The target is a DNA-directed DNA polymerase from Candidatus Thermokryptus mobilis, possibly a single domain of it, with the sequence: MILTMLTRYFTMLWKLYELKKVESDPKKLANSLQISQYHIKEYLYHLSKFKEAEIKNAFKYLIEADELIKTSPVDEKVVLSQMIYKIIAGGV

The starting design is an 87-residue minibinder with the sequence: NKKTKKEQIKELKKLLKSFKKDIKNIEKVIKEFEGGSISKEEADEKLFMIFISLILIRLDISKIKLGDEPEAQKVYKEYEELLKKLQ

Modelled complex:
Amino acid sequence: MILTMLTRYFTMLWKLYELKKVESDPKKLANSLQISQYHIKEYLYHLSKFKEAEIKNAFKYLIEADELIKTSPVDEKVVLSQMIYKIIAGGV
Amino acid sequence: NKKTKKEQIKELKKLLKSFKKDIKNIEKVIKEFEGGSISKEEADEKLFMIFISLILIRLDISKIKLGDEPEAQKVYKEYEELLKKLQ
């Protein structure tokens, strides 16, 4: 559940990051992503805080966690906790 | 260079205060779930929002460049201690 929510969040940030290269109008961006005008402004604000590398690093940790859960006899709570820690701390 | 080191340290302390509040809220959500007052889905939704907040605060902290300033190093150490609570 949390892994899915975070993956969707960073996927939206990445899609927005790419779309901003060719479109600057928030109304057109929201239409392209099929989200409300309120939500596009929130995502743009969040995106403004990220560097490209930080978004890519978050995906790396999300993918690593998903693979561990699917391929190993591991405690999902521990894997997810470590993933979240890495995302928050790893930008340092 | 309108922002002084004192202003940057003040901002860093404010961000630390918000980070502490978010950690406390994680603990509250876990207790509510373990105590049966909220469902797993409700807990996951609340935790997701808190994790996004923590990420944004961390990014704001990373933009403040105080180097080896002693007062700032004290705040950075507190951040590291709080980060360990996520494990």

The site is mostly helical and largely hydrophobic. It brings together the target's N-terminal residues (M1, I2, M5, L6, Y9, F10), a middle stretch (H46, K49, F50) and residues near its C terminus (I84, Y85, I87, I88, A89). The binder lays its second helix across this surface, while F19 from its first helix and the end of its third helix meet the target's C-terminal patch.

Every structure and effect reported here is computed rather than measured. Each variant carries one substitution in the binder and is compared with the working design, the best obtained up to that point, which is initially the starting design.

## Variant 1: K84M

Relative to the working design, K84M is predicted to make the interaction with the target weaker. The binder's K84, in the third helix, only grazes the target's Y85, whereas methionine packs against that ring. The closer contact does not explain the decline, which may instead reflect the loss of the lysine's positive charge. The substitution is not kept.

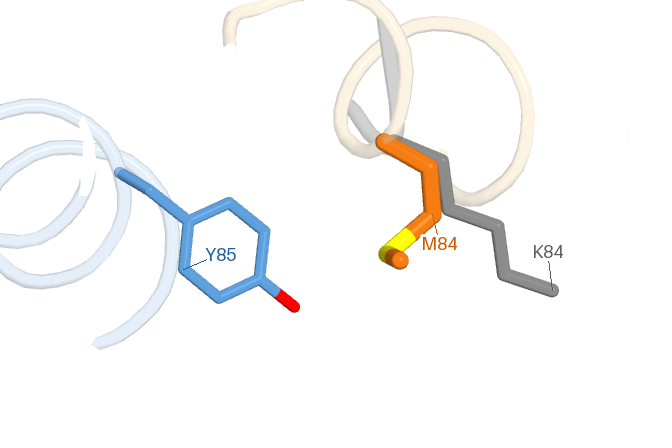
K84M beside the target's Y85, with the old side chain in gray, the new one in orange and target residues in blue. In every panel, a dashed line is a polar contact in that particular model; only those that persist from model to model count as bonds in the text.

## Variant 2: D44F

The main point about D44F is that it greatly weakens the predicted interaction. The binder's D44, early in the second helix, rests against the target's M1 and I2. An aromatic ring might seem suited to such nonpolar neighbours, but the variant cannot be placed on the target with confidence. The added bulk or the lost charge could be responsible, and aspartate stays.

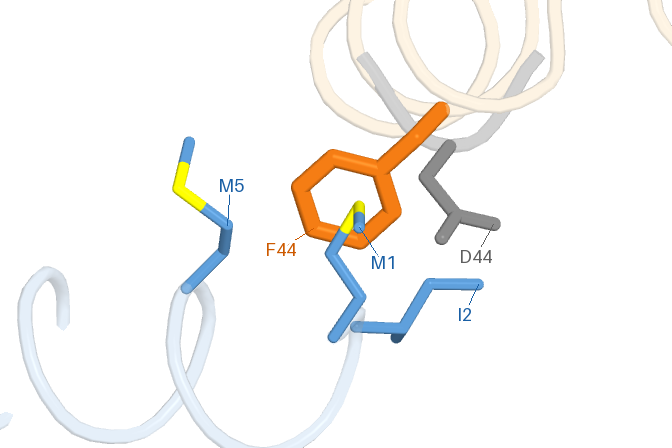
D44F with the target's M1, I2 and M5.

## Variant 3: D44A

When D44A is applied, contact with the target should weaken sharply. Alanine still reaches the target's M1 but loses the aspartate's contact with I2. Since both a larger and a smaller nonpolar residue fare badly, crowding alone is an unlikely explanation. The position appears to favor the aspartate's own shape or charge, and D44 is retained.

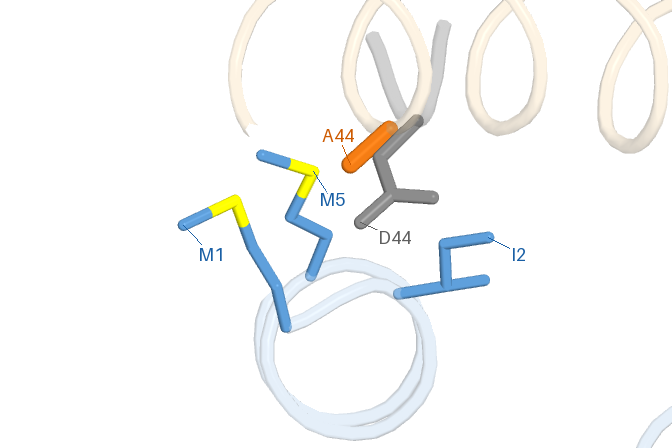
D44A with the target's M1, I2 and M5.

## Variant 4: E45F

Compared with the working design, E45F makes the modelled interaction much weaker. The binder's E45 lies at the rim of the interface, in only marginal contact with the target's M5, and with phenylalanine no reliable complex emerges. So small an original contact says little about the cause, although an exposed position may suit a charged residue better than a ring. The variant is discarded.

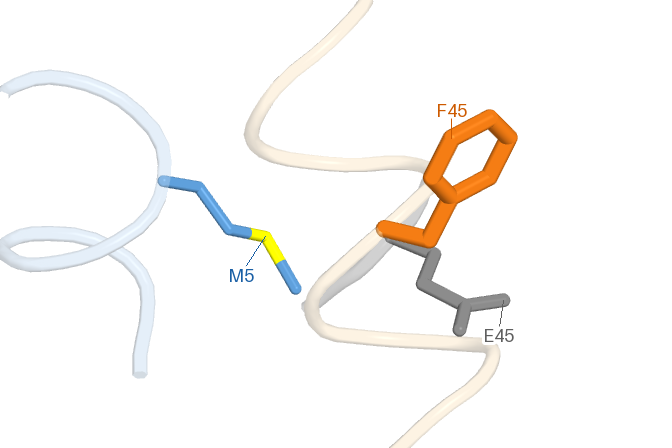
E45F, overlaid on the earlier design's pose, near the target's M5.

## Variant 5: D60S

The predicted effect of D60S is to weaken the interaction. The binder's D60, late in the second helix, forms a salt bridge with the target's K49. Serine is shorter and uncharged, and scarcely reaches the lysine. Loss of the ion pair is the likely cause, so the working design keeps D60.

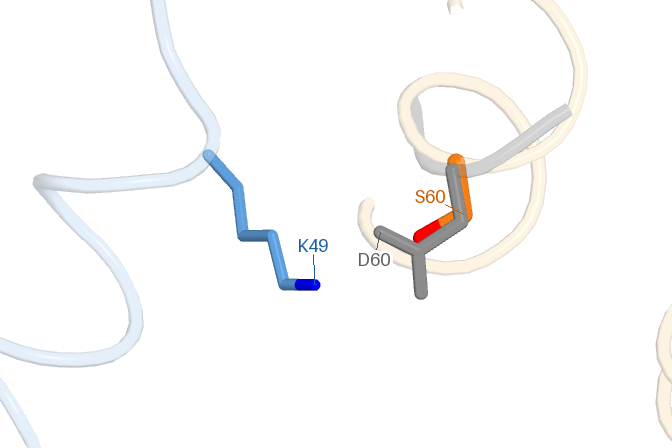
D60S opposite the target's K49.

## Variant 6: I55F

With I55F in place, the binder's hold on the target should loosen considerably. The binder's I55 occupies the centre of the interface, nestled among the target's F10, F50 and I87. Phenylalanine preserves the hydrophobic character, yet the binding arrangement becomes uncertain. The pocket probably cannot accept a side chain of this shape, and the substitution is dropped.

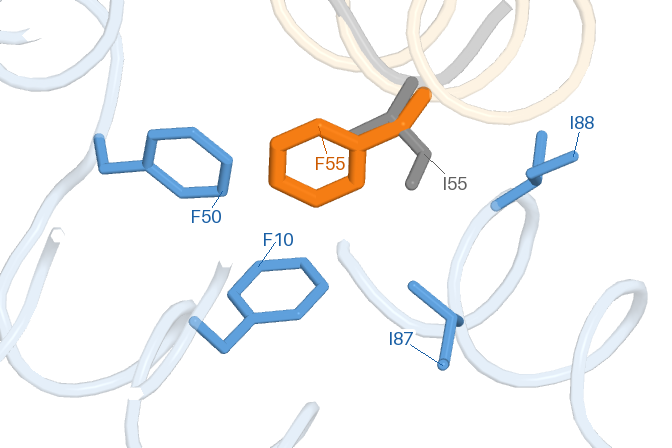
I55F, overlaid on the earlier design's pose, among the target's F10, F50, I87 and I88.

## Variant 7: F48W

Set against the working design, F48W makes the predicted interaction far weaker. The binder's F48 lies on the target's M5, L6 and Y9, a nonpolar surface well suited to a phenyl ring. The tryptophan variant has no dependable placement, perhaps because the wider indole, with its polar NH, fits this surface poorly. F48 remains.

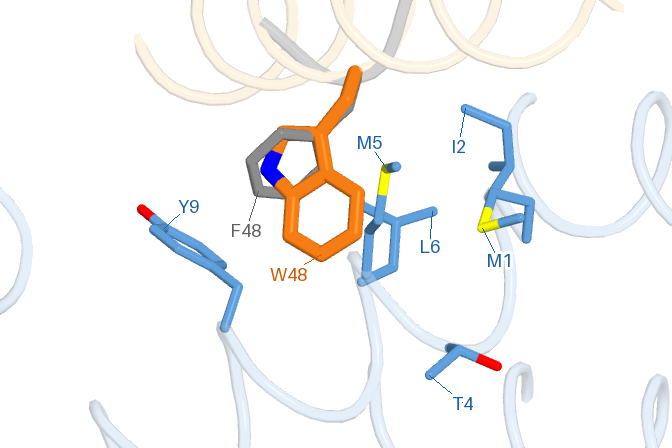
F48W, overlaid on the earlier design's pose, with target residues including M5, L6 and Y9.

## Variant 8: I55L

What matters about I55L is that it severely weakens the modelled interaction. Leucine has the same volume as isoleucine but branches one carbon further from the backbone, and the fit against the target's F10, F50 and I87 gives way to an uncertain complex. Together with I55F, this suggests that the pocket selects for isoleucine's shape and not merely for hydrophobicity. I55 is retained.

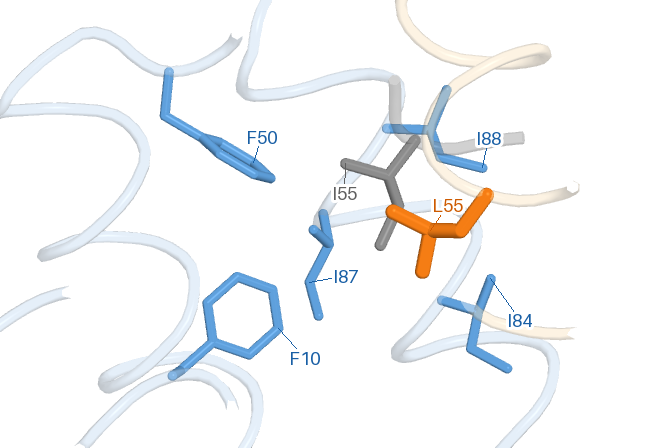
I55L among the target's F10, F50, I84, I87 and I88.

## Variant 9: L56F

When L56F is introduced, contact with the target is expected to weaken greatly. The binder's L56 packs against the target's H46 and K49, where a leucine can lie along a ring and the nonpolar stem of a lysine. With phenylalanine the complex is no longer confidently predicted, possibly because the larger, rigid ring cannot settle there. The variant is set aside.

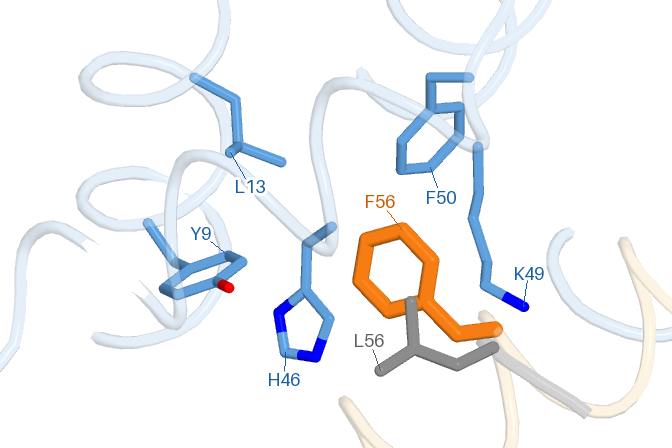
L56F with the target's Y9, L13, H46, K49 and F50.

## Variant 10: L83Q

Relative to the working design, L83Q makes the computed interaction much weaker. The binder's L83, in the third helix, covers the target's Y85, I88 and A89. Glutamine brings a polar amide to this hydrophobic patch, and no convincing bound arrangement results. The chemical mismatch is a plausible cause, and leucine stays.

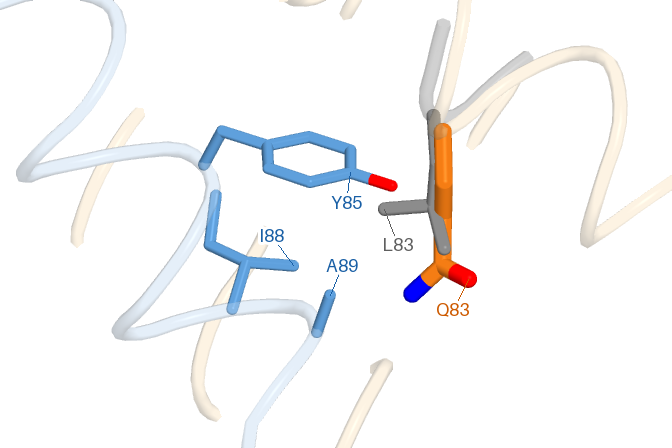
L83Q, overlaid on the earlier design's pose, with the target's Y85, I88 and A89.

## Variant 11: K84E

The upshot of K84E is a far weaker predicted interaction. Glutamate, like lysine, only brushes the target's Y85, and the binder's L47 even gains packing on the target's I2, so the contacts do not account for the result. Removing the charge with methionine is unfavorable and reversing it is more so, which suggests that a positive charge is useful here. K84 is kept.

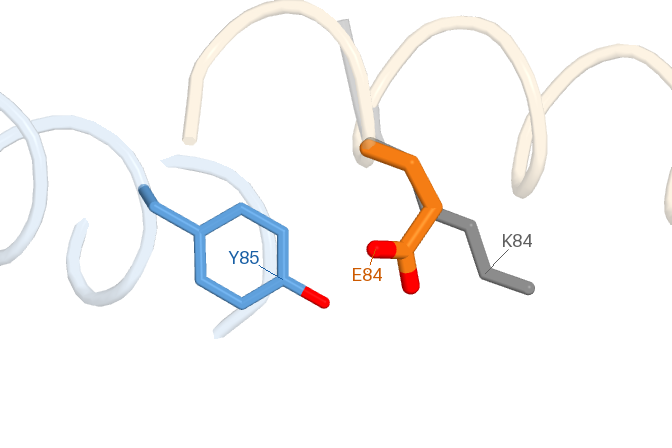
K84E beside the target's Y85.

## Variant 12: Q87L

When Q87L is applied, contact with the target should strengthen. The binder's Q87 is its last residue, just beyond the third helix, and packs on the target's Y85. Leucine keeps that contact and also reaches the target's Q82. A nonpolar side chain probably covers the tyrosine ring and the stem of Q82 better than an amide does. This variant becomes the working design.

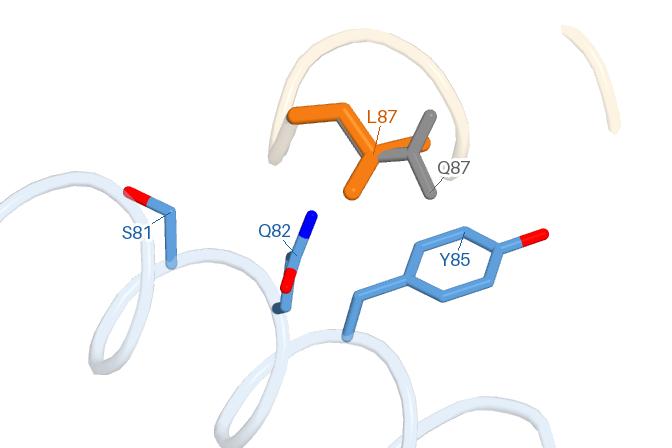
Q87L with the target's S81, Q82 and Y85.

## Variant 13: I52V

Compared with the working design, which now carries Q87L, I52V makes the predicted interaction far weaker. The binder's I52 presses on the target's Y9. Valine is only one carbon smaller, yet the position of the binder becomes doubtful. The extra reach of isoleucine may be needed to meet the tyrosine, and I52 remains.

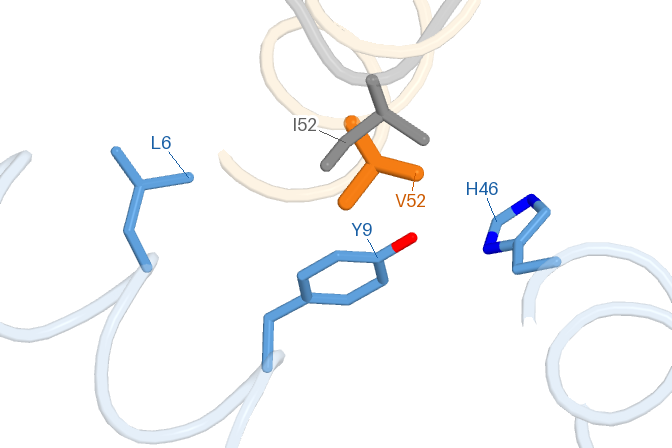
I52V with the target's L6, Y9 and H46.

## Variant 14: L83Q

The effect of L83Q, now alongside Q87L, is to weaken the modelled interaction substantially. This time a complex is obtained, and in it glutamine only skims the target's Y85, I88 and A89, on all of which leucine packs. This supports the inference that the patch needs nonpolar cover. The substitution is not adopted.

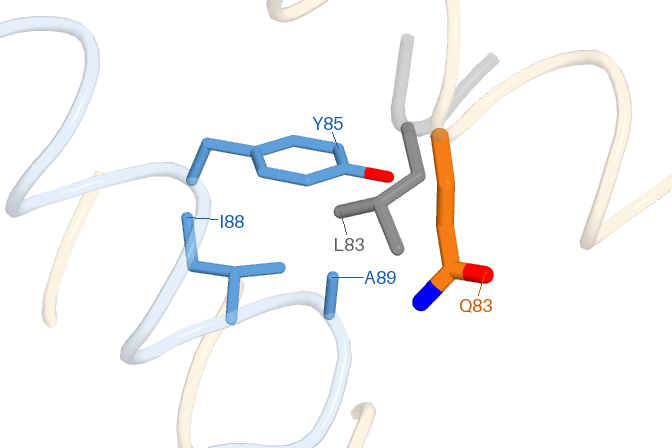
L83Q with the target's Y85, I88 and A89.

## Variant 15: L59F

Once L59F is made, contact with the target should weaken markedly. The binder's L59 sits against the target's K49 and F50, one helical turn beyond the binder's I55. Although phenylalanine could in principle pair with the F50 ring, the variant yields no trustworthy complex. The space may be too confined for an aromatic residue, and L59 is retained.

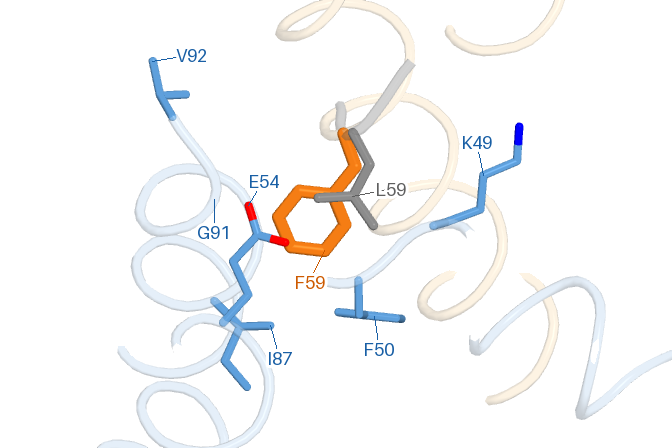
L59F with target residues including K49, F50, E54 and I87.

## Variant 16: L56F

Relative to the working design containing Q87L, L56F makes the predicted interaction much weaker. Leucine's packing on the target's H46 and K49 is again replaced by an unresolved arrangement. The same result in both backgrounds suggests a local misfit that the altered binder C terminus cannot offset. L56 stays.

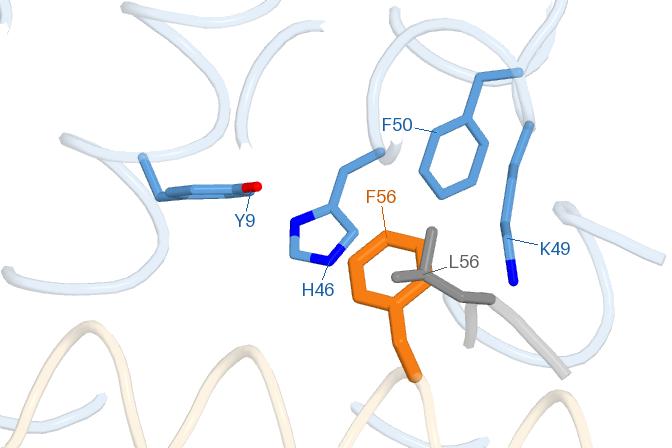
L56F with the target's Y9, H46, K49 and F50.

## Variant 17: L54H

The essential point about L54H is that it greatly weakens the computed interaction. The binder's L54 helps surround the target's I88, together with the binder's F19 and R58. With histidine, the binder cannot be positioned reliably. A flat, polar imidazole is presumably a poor partner for this aliphatic side chain, so the variant is discarded.

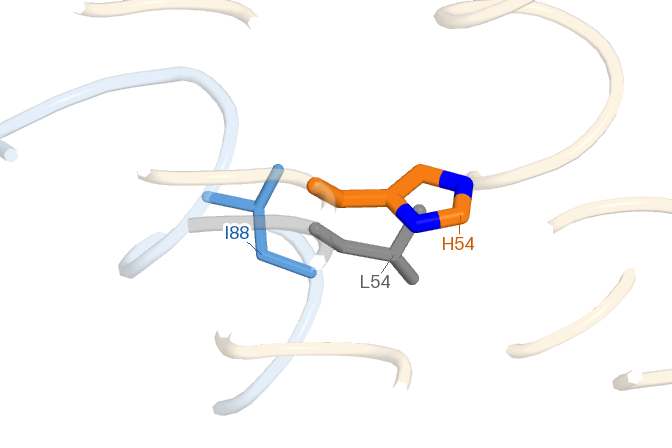
L54H, overlaid on the earlier design's pose, beside the target's I88.

## Variant 18: I30K

When I30K is applied, contact with the target is expected to strengthen. Position 30 lies in the binder's first helix, and neither isoleucine nor lysine makes a persistent contact with the target. Elsewhere, packing on the target's I88 passes from the binder's L83 to its L86. These contacts do not clearly explain the gain, which may arise indirectly from a shift in the binder's helices or from the added charge. I30K joins Q87L in the working design.

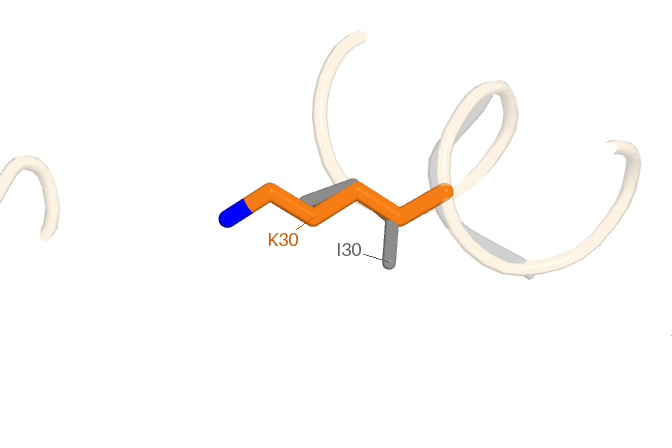
I30K, with no target residue close enough to be drawn.

## Variant 19: L83Q

Against the working design carrying I30K/Q87L, L83Q makes the predicted interaction far weaker. In this background the binder's L83 packs on the target's A89, whereas glutamine lies against Y85 instead. The binder's L86 also loses its packing on the target's I88, and the binder's K63 no longer packs on the target's K49. Leucine thus seems to help seat the binder even when its own contact is modest, and it is retained.

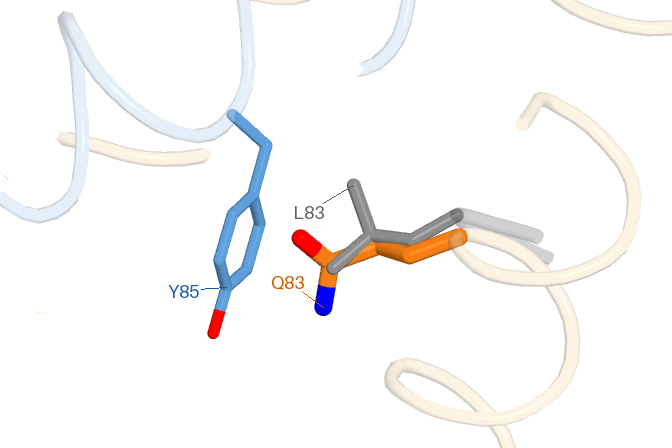
L83Q beside the target's Y85, with the old binder overlaid on the new pose.

## The resulting design

The best design overall is I30K/Q87L, with the sequence: NKKTKKEQIKELKKLLKSFKKDIKNIEKVKKEFEGGSISKEEADEKLFMIFISLILIRLDISKIKLGDEPEAQKVYKEYEELLKKLL

Its predicted interaction is far stronger than that of the starting design, and its interface is modelled with confidence. The central contacts of the second helix are preserved. The binder's R58 now also hydrogen-bonds to the backbone of the target's I88 and packs on V92, while the binder's L86 and L87 both lie against the target's Y85.

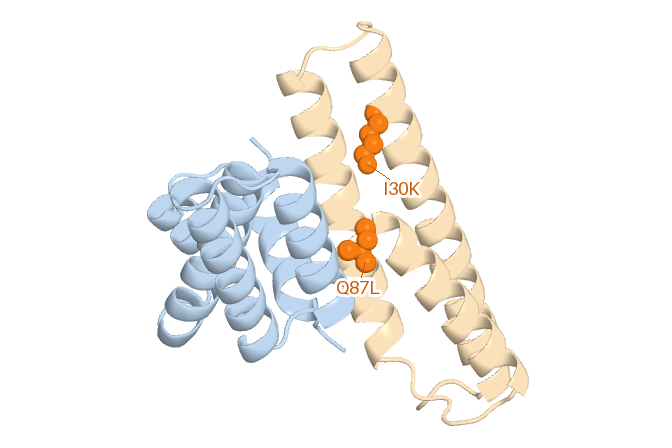
The whole final complex, with the target in pale blue, the binder in pale orange and the side chains that differ from the start as orange spheres.

## What the target asks of a binder

The predictions favor a closely fitted hydrophobic face on the binder's second helix. This comprises F48 on the target's M5, L6 and Y9, I52 on the target's Y9, I55 among the target's F10, F50 and I87, and leucines at 54, 56 and 59 against the target's I88, H46/K49 and K49/F50, respectively. The binder's F19, F51, R58, K63 and L86 also contribute contacts, although none is varied here.

Around this core, the predictions favor aspartate at binder position 60 to pair with the target's K49, aspartate at 44 beside the target's N terminus, and retention of the binder's E45 and K84. At the binder's C-terminal end they favor leucine at 83 and 87, covering the target's patch from Q82 to A89. Lysine at binder position 30 is also preferred, apparently for indirect reasons.

They disfavor larger aromatic residues in the core, even small changes of shape at binder positions 52 and 55, polar residues at 54 and 83, and removal of the charges at the rim. The only predicted gains lie at the edge of the interface or away from it, with the central packing left intact.